# Side-chain swaps in a nanobody against a Shewanella DUF1439 protein

Target, a DUF1439 domain-containing protein from Shewanella: MKQLTLLGLMMLLLTACVSQYSISERQLTNYLNEEMHFEVKEGNRFFGIEMKINDVKVKLGHKADTMAIAANSQIKVANPLMPINATTTAEFEAKPWYDTNQHSLYLRELKLVKLTSSPKDLEQAMGQAAPQVMRFITHFLETQPVYVLDTQEGNQALLAEMTKRIEVVPGKINLIFKD

Starting nanobody, numbered sequentially along the chain: QVQLVESGGGLVQAGGSLRLSCAVSGRTRGIFAMGWFRQAPGKEREFVAGINLFNGNTYVADSAKGRFTISRDNAKNSVYLQMDSLKPEDTALYYCAASNVLRLSGGYYEDDFAYWGQGTQVTVSS

In silico complex, binder last:
Amino acid sequence: MKQLTLLGLMMLLLTACVSQYSISERQLTNYLNEEMHFEVKEGNRFFGIEMKINDVKVKLGHKADTMAIAANSQIKVANPLMPINATTTAEFEAKPWYDTNQHSLYLRELKLVKLTSSPKDLEQAMGQAAPQVMRFITHFLETQPVYVLDTQEGNQALLAEMTKRIEVVPGKINLIFKD
Amino acid sequence: QVQLVESGGGLVQAGGSLRLSCAVSGRTRGIFAMGWFRQAPGKEREFVAGINLFNGNTYVADSAKGRFTISRDNAKNSVYLQMDSLKPEDTALYYCAASNVLRLSGGYYEDDFAYWGQGTQVTVSS
Repeated sequence: MKQLTLLGLMMLLLTACVSQYSISERQLTNYLNEEMHFEVKEGNRFFGIEMKINDVKVKLGHKADTMAIAANSQIKVANPLMPINATTTAEFEAKPWYDTNQHSLYLRELKLVKLTSSPKDLEQAMGQAAPQVMRFITHFLETQPVYVLDTQEGNQALLAEMTKRIEVVPGKINLIFKD
Repeated sequence: QVQLVESGGGLVQAGGSLRLSCAVSGRTRGIFAMGWFRQAPGKEREFVAGINLFNGNTYVADSAKGRFTISRDNAKNSVYLQMDSLKPEDTALYYCAASNVLRLSGGYYEDDFAYWGQGTQVTVSS
């Protein structure tokens, strides 16, 4: 009895050392919408592609260790024969990871899982440029932080330094202090 | 919200060198290219040099090739234009500019740049 209660208390103390700090789905969504203001352009005004991201939404933990990102965009294709102005929704999935040196979350294994557009002729209008643009965007997004831990405040700086990895659960990402 | 401040302009003899600096402050997330433009009296503003901040590729106008070099210092949030072998026709107001446009290939056009500094004067005497 007394030996079991001491072991139970020790196990509770060990679990109390595990971080309860997390990054919510809303925090990630807000960060991306505030920090990812850019356009993608290729070509010229006669033969070119323009993409502007309107907004993104994040979902966490639908699959194990998975972050889902839905991006709503406007795509304009300049083409003398077939100009198009389309709205698109691109749905990506990735596995987030924590860089202990940069105190930031990045994405790996980023893949496009669904693309819808209005009008549906967008891919035909883009021709051979469509897969090249998508490969470029996917690679680019994997090099960009999707969240940066604040290192300017004392407790936040300590949390950033102590965090070794992350865990994706439904609705949030937990910061983990041990390997 | 991005602020660009140029410095390093001045008077220099033909054949001399100057280094222009552009200090970048404010919200710099989403800036993917920096450029230098110039405007001589009575002329339209023209592109001088640019750098793609994602891949590091640089682009220099034909009038400045071999003489001007653009570079960056991420630690200081600064972009530089090294101008060597200066000529009187290089006399102009030089502007730093920033772009939120990510380009797959090729150089940048003036209308890709959304943020502009106030400019720094470069005068090259004979």

Nothing here is measured in a laboratory; all structures and effects on binding are computed predictions.

Trial 1. Ser105→Phe replaces a CDR3 serine that hydrogen bonds to target Glu42 through both backbone and side chain. Against the starting design, the variant ties on predicted affinity, and the swap is dropped. Phe105 keeps the backbone bond and lays its ring against Glu42, so the hydroxyl seems replaceable.

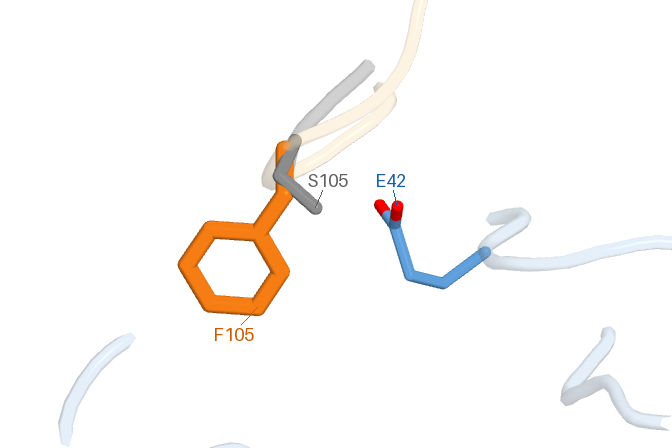
Ser105→Phe beside target Glu42, with the old side chain gray, the new one orange and target residues blue. The close-ups each come from a single predicted structure, whose polar contacts are dashed; a bond that most other predictions lack is treated as absent in the text.

Trial 2. Arg27→Gln alters a CDR1 arginine that forms a salt bridge with target Glu35. Carrying it, the nanobody is predicted to bind more weakly than the starting design, which stays the current lead. The variant has no reliably modelled position on the target. Glutamine is uncharged, so the lost pairing with Glu35 is a plausible cause.

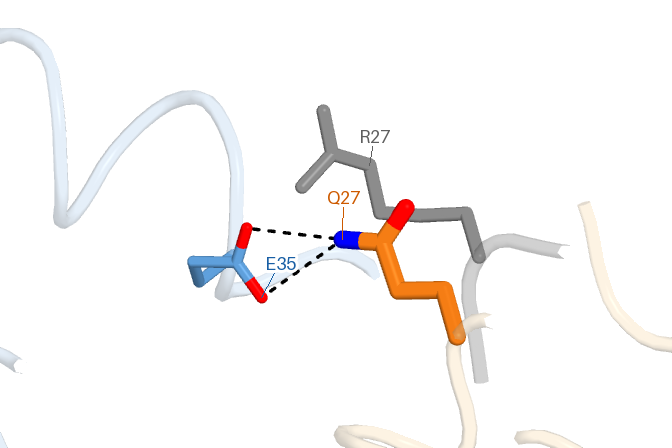
Arg27→Gln with target Glu35.

Trial 3. Phe32→Thr shrinks a CDR1 residue that rests against target Phe38 and Phe140. The swap appears to boost predicted binding, and the variant becomes the current lead. Thr32 touches only Phe140, while binder Arg29 trades a hydrogen bond to the backbone of target Pro145 for one to Tyr31. These contacts do not clearly explain the gain, though a smaller side chain may let the loops settle more comfortably.

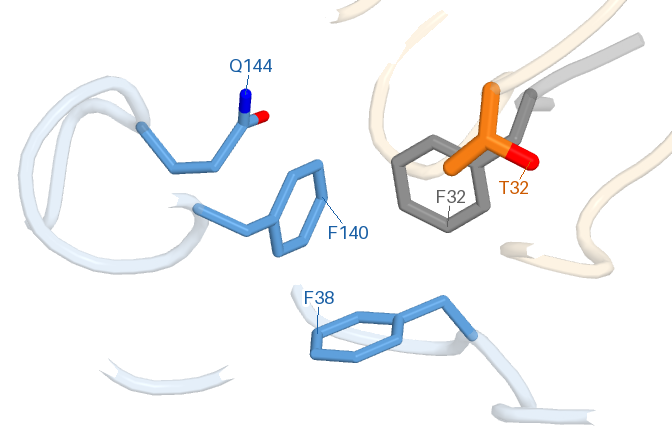
Phe32→Thr with target Phe38, Phe140 and Gln144.

Trial 4. Phe54→Leu/Ser105→Asp changes a CDR2 ring that contacts the target's helical residues Phe136, His139 and Phe140, along with the serine bonded to target Glu42. The pair seems to hurt predicted binding and is discarded. Leu54 reaches only Phe140. Asp105 lies against Glu42 and hydrogen bonds to the backbone of target Gly43 instead. Reduced coverage of the helix or the meeting of two acids could be responsible.

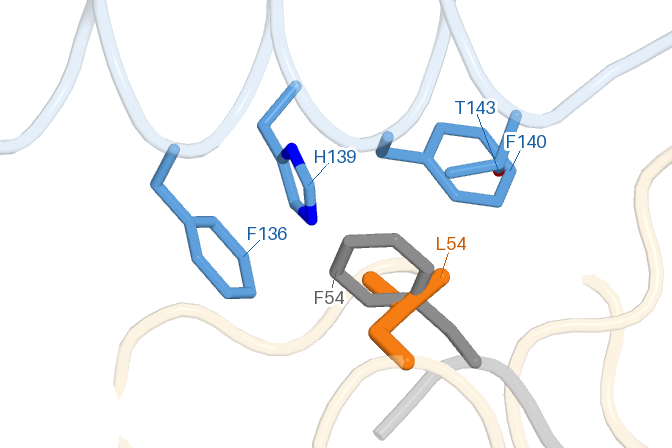
Phe54→Leu with target Phe136, His139, Phe140 and Thr143.

Trial 5. Phe54→Leu now comes alone, replacing the same ring against target Phe136, His139 and Phe140. Given this swap, the nanobody is expected to bind far worse, so the current lead stands. No dependable bound arrangement emerges. Leucine is hydrophobic but lacks the broad, flat face that probably suits these aromatic neighbors. The milder loss in trial 4 suggests that Asp105 cushioned the damage there.

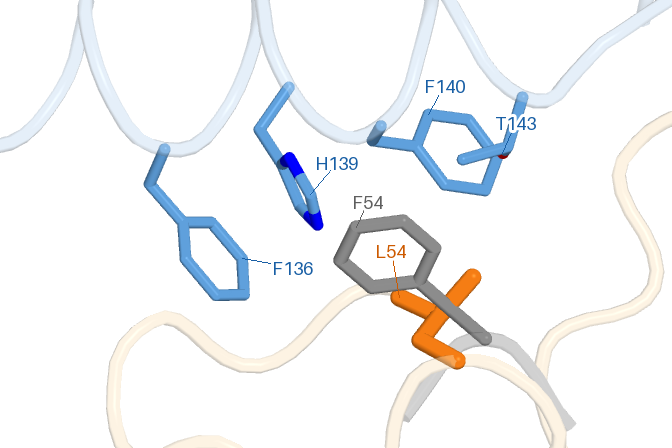
Phe54→Leu beside target Phe136, His139, Phe140 and Thr143.

Trial 6. Leu104→Ile/Ser105→Gly changes a CDR3 leucine touching target Val133 and Phe136, and the serine bonded to target Glu42. Against the current lead, the variant is level on predicted affinity and is not kept. Ile104 retains the leucine's partners, adds target Val40 and Glu42, and forms a backbone hydrogen bond with target Lys41. Gly105 makes no lasting contact. Gains and losses may cancel, or neither swap may matter much.

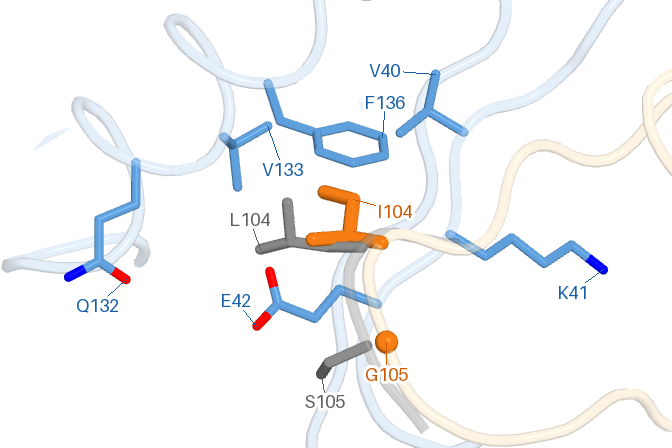
Leu104→Ile/Ser105→Gly with target Val40, Lys41, Glu42, Val133 and Phe136.

Trial 7. Asn100→Arg/Asp112→Glu alters two CDR3 residues. Asn100 touches target Phe38 and bonds backbone to backbone with Glu39, while Asp112 forms a salt bridge with target Lys41. With both swaps, the nanobody is probably a stronger binder by prediction, and it becomes the current lead. Arg100 keeps the backbone bond, and the longer Glu112 lies along Lys41 while preserving the bridge. Binder Tyr109 gains contact with target Arg45, and binder Arg103 no longer holds its positive charge near that of Lys41. A better charge arrangement may explain the gain, but neither swap can be credited alone.

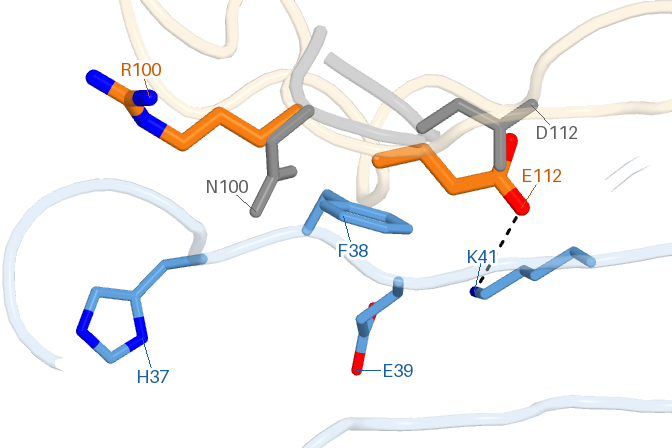
Asn100→Arg/Asp112→Glu with target His37, Phe38, Glu39 and Lys41.

Trial 8. Arg103→Tyr replaces a CDR3 arginine that lies against target Lys41 and hydrogen bonds to the backbone of Gly43. The swap appears to compromise predicted binding and is set aside. Tyr103 keeps the Lys41 contact but loses the bond, and binder Val101 shifts from Lys41 to target Glu39. Arginine's flexible reach may suit this spot better than a rigid ring, although new hydrogen bonds from binder Leu104 and Ser105 make the explanation uncertain.

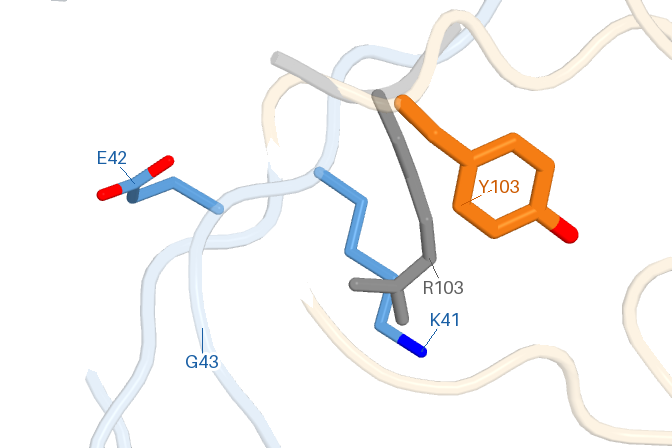
Arg103→Tyr with target Lys41, Glu42 and Gly43.

Trial 9. Arg29→Tyr/Val101→Tyr changes a CDR1 arginine now salt-bridged to target Glu35 and a CDR3 valine touching target Lys41. The pair seems to do heavy damage to predicted binding, and the current lead is unchanged. The model cannot place this variant with confidence. Lost charge at position 29 or crowding by either ring could be the cause.

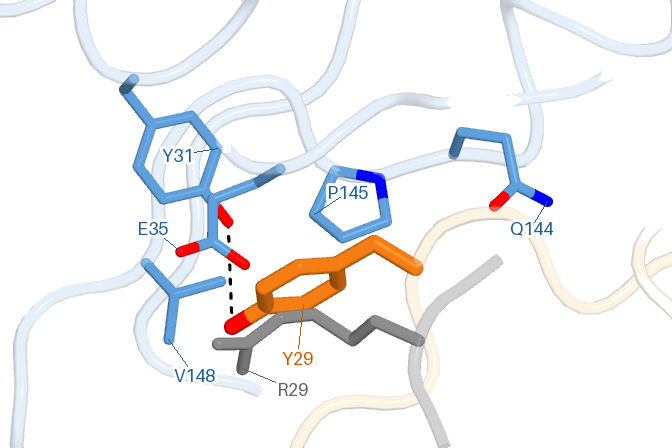
Arg29→Tyr with target Tyr31, Glu35, Gln144, Pro145 and Val148.

Trial 10. Arg100→Thr replaces the residue whose backbone pairs with that of target Glu39. With threonine here, the nanobody is expected to bind less well, so Arg100 stays. Thr100 only grazes target Phe38 and Glu39, and the backbone bond disappears, though binder Leu104 gains one to target Lys41. Asparagine and arginine both support the Glu39 bond, so threonine's branching close to the backbone may disturb the local fit.

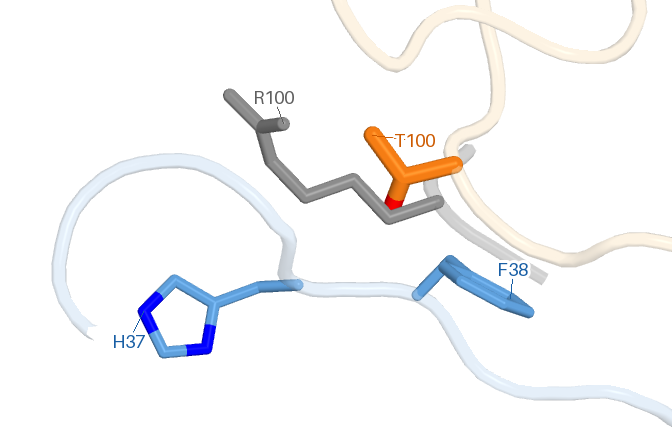
Arg100→Thr with target His37 and Phe38.

Trial 11. Arg27→Lys/Arg29→Met changes both CDR1 arginines that form salt bridges with target Glu35. The variant loses to the current lead on predicted affinity and is dropped. Lys27 keeps its bridge, while Met29 spreads over target Tyr31, Leu32, Glu35, Met36 and Val146. Binder Tyr109 also leaves target Arg45. The added nonpolar contact may not repay the lost charge pair, but the effects of the two swaps cannot be separated.

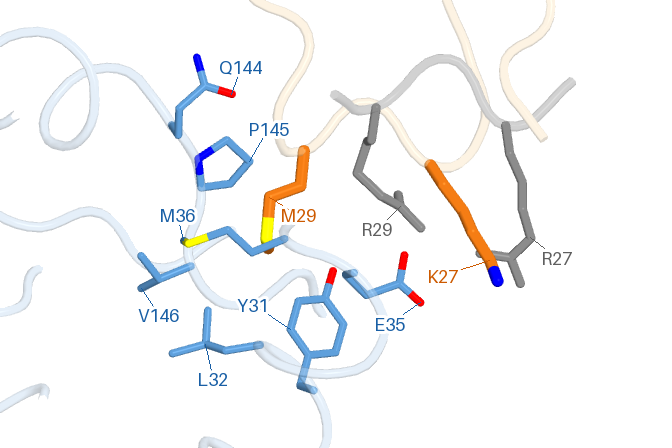
Arg27→Lys/Arg29→Met with target Tyr31, Leu32, Glu35, Met36 and Val146.

Trial 12. Phe54→Leu is applied to the current lead, where the ring contacts target Phe136, His139, Phe140 and Thr143. Carrying it, the nanobody is predicted to be a much weaker binder, and Phe54 is retained. Leu54 holds the two phenylalanines but misses His139 and Thr143. New contacts from binder Arg29, Gly30 and Arg100 do not compensate, again suggesting that the helix needs the ring's full breadth.

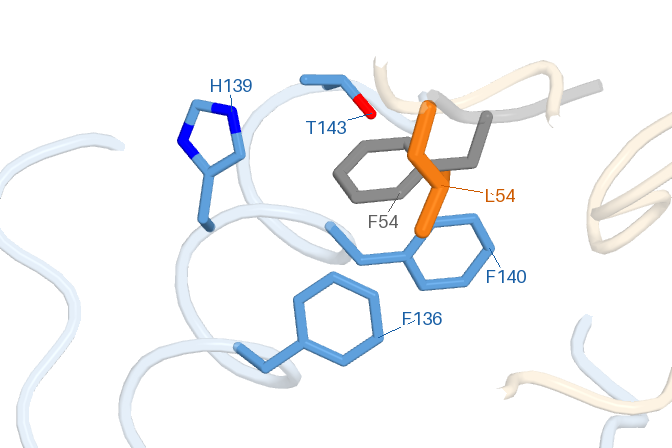
Phe54→Leu near target Phe136, His139, Phe140 and Thr143.

Trial 13. Gly30→Tyr adds a side chain at a CDR1 position with no stable target contact. The swap appears to boost predicted binding greatly, and the variant becomes the current lead. Tyr30 nestles among target Glu35, Met36, Phe38, Phe140 and Gln144. Its ring probably fills a partly hydrophobic hollow that glycine leaves empty, outweighing the loss of binder Arg29's salt bridge to Glu35.

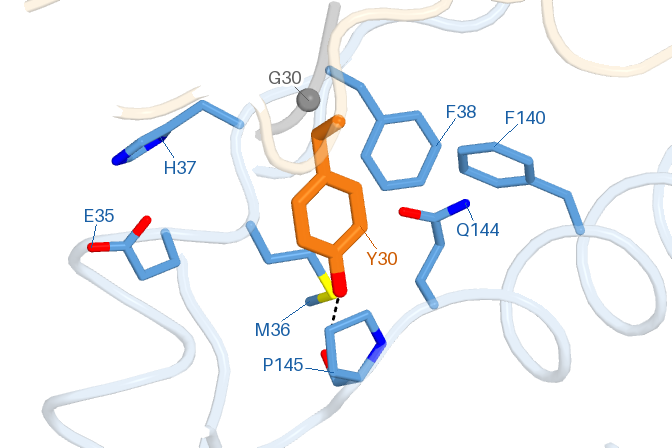
Gly30→Tyr with target Glu35, Met36, Phe38, Phe140 and Gln144.

Trial 14. Tyr30→Asn/Phe54→Leu replaces the ring in that hollow and the ring spanning target Phe136, His139, Phe140 and Thr143. The combination seems to hurt predicted binding severely and is not carried forward. Asn30 bonds to the backbone of target Glu35 and touches Met36 and His37, but misses Phe38 and Phe140. Leu54 retains only Phe140. Lost aromatic contact is the likely reason, though Phe54→Leu is so costly alone that the share due to Asn30 is unknown.

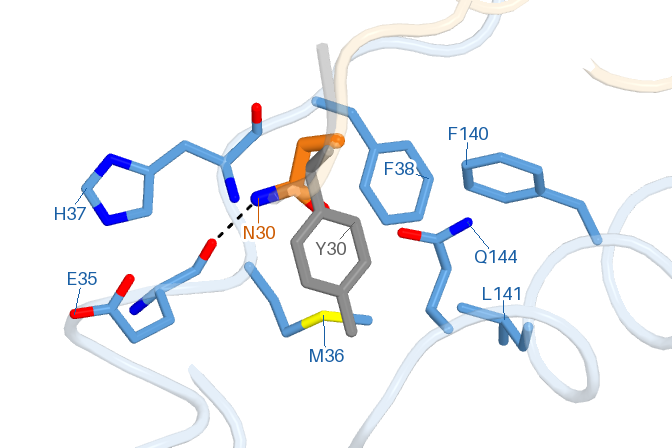
Tyr30→Asn with target Glu35, Met36, His37, Phe38 and Phe140.

Trial 15. Leu102→Phe enlarges a CDR3 residue that sits among target Phe38, Val40, Phe136 and Phe140 and bonds backbone to backbone with Glu39 and Lys41. Given this swap, the nanobody is expected to bind the target worse, so Leu102 remains. Phe102 preserves the backbone bonds but loses contact with Phe38. The site probably fits a branched aliphatic side chain better than a larger, flat ring.

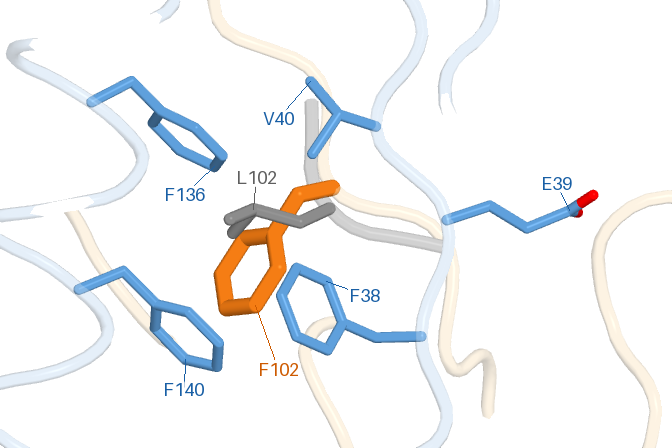
Leu102→Phe with target Phe38, Glu39, Val40, Phe136 and Phe140.

Trial 16. Thr32→Phe restores the original residue in place of a threonine touching target Phe140. Against the current lead, the variant falls short on predicted affinity and is discarded. Phe32 regains target Phe38, but binder Phe54 loses target His139. As in trial 3, the smaller residue does better, perhaps because a ring here hinders the seating of Phe54.

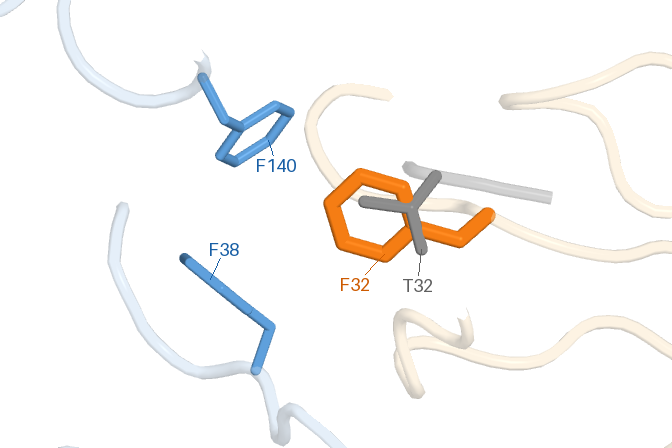
Thr32→Phe with target Phe38 and Phe140.

The best design overall comes from trial 13 and carries Gly30→Tyr/Phe32→Thr/Asn100→Arg/Asp112→Glu. It is predicted to bind far better than the starting nanobody, with a confidently modelled interface.

Final nanobody: QVQLVESGGGLVQAGGSLRLSCAVSGRTRYITAMGWFRQAPGKEREFVAGINLFNGNTYVADSAKGRFTISRDNAKNSVYLQMDSLKPEDTALYYCAASRVLRLSGGYYEDEFAYWGQGTQVTVSS

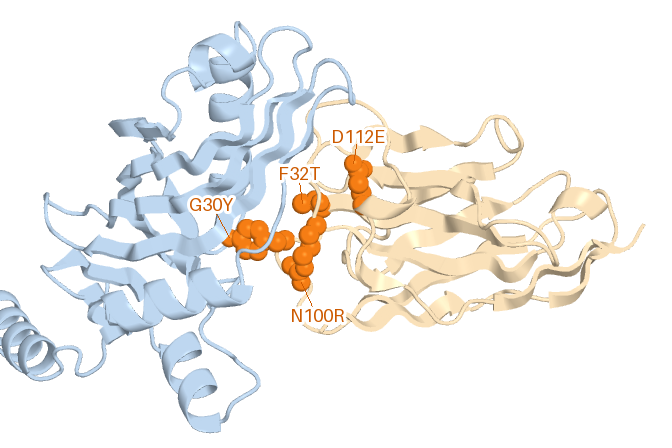
The whole final complex, with the target pale blue, the binder pale orange and side chains that differ from the start as orange spheres.

The predictions favor a binder that closely covers the target's aromatic patch of Phe38, Phe136 and Phe140. On the nanobody, that means tyrosine at position 30 to fill the hollow, phenylalanine at 54 to span the helix, leucine at 102 and a small threonine at 32. Bulk helps only where it fits, so rings at 32 and 102 are disfavored, as is leucine at 54.

Around this patch, the predictions favor backbone pairing of binder Arg100 and Leu102 with the target's Glu39–Lys41 stretch, a positive charge at binder position 27 facing target Glu35, and an acid at binder position 112 facing target Lys41. Glu112 is supported only jointly with Arg100. Binder Arg103 is preferred to tyrosine, and Arg29 and Val101 are best retained, although they are changed only in combinations. Position 105 looks the most tolerant, while glutamine at 27 and threonine at 100 are expected to weaken binding and are best avoided.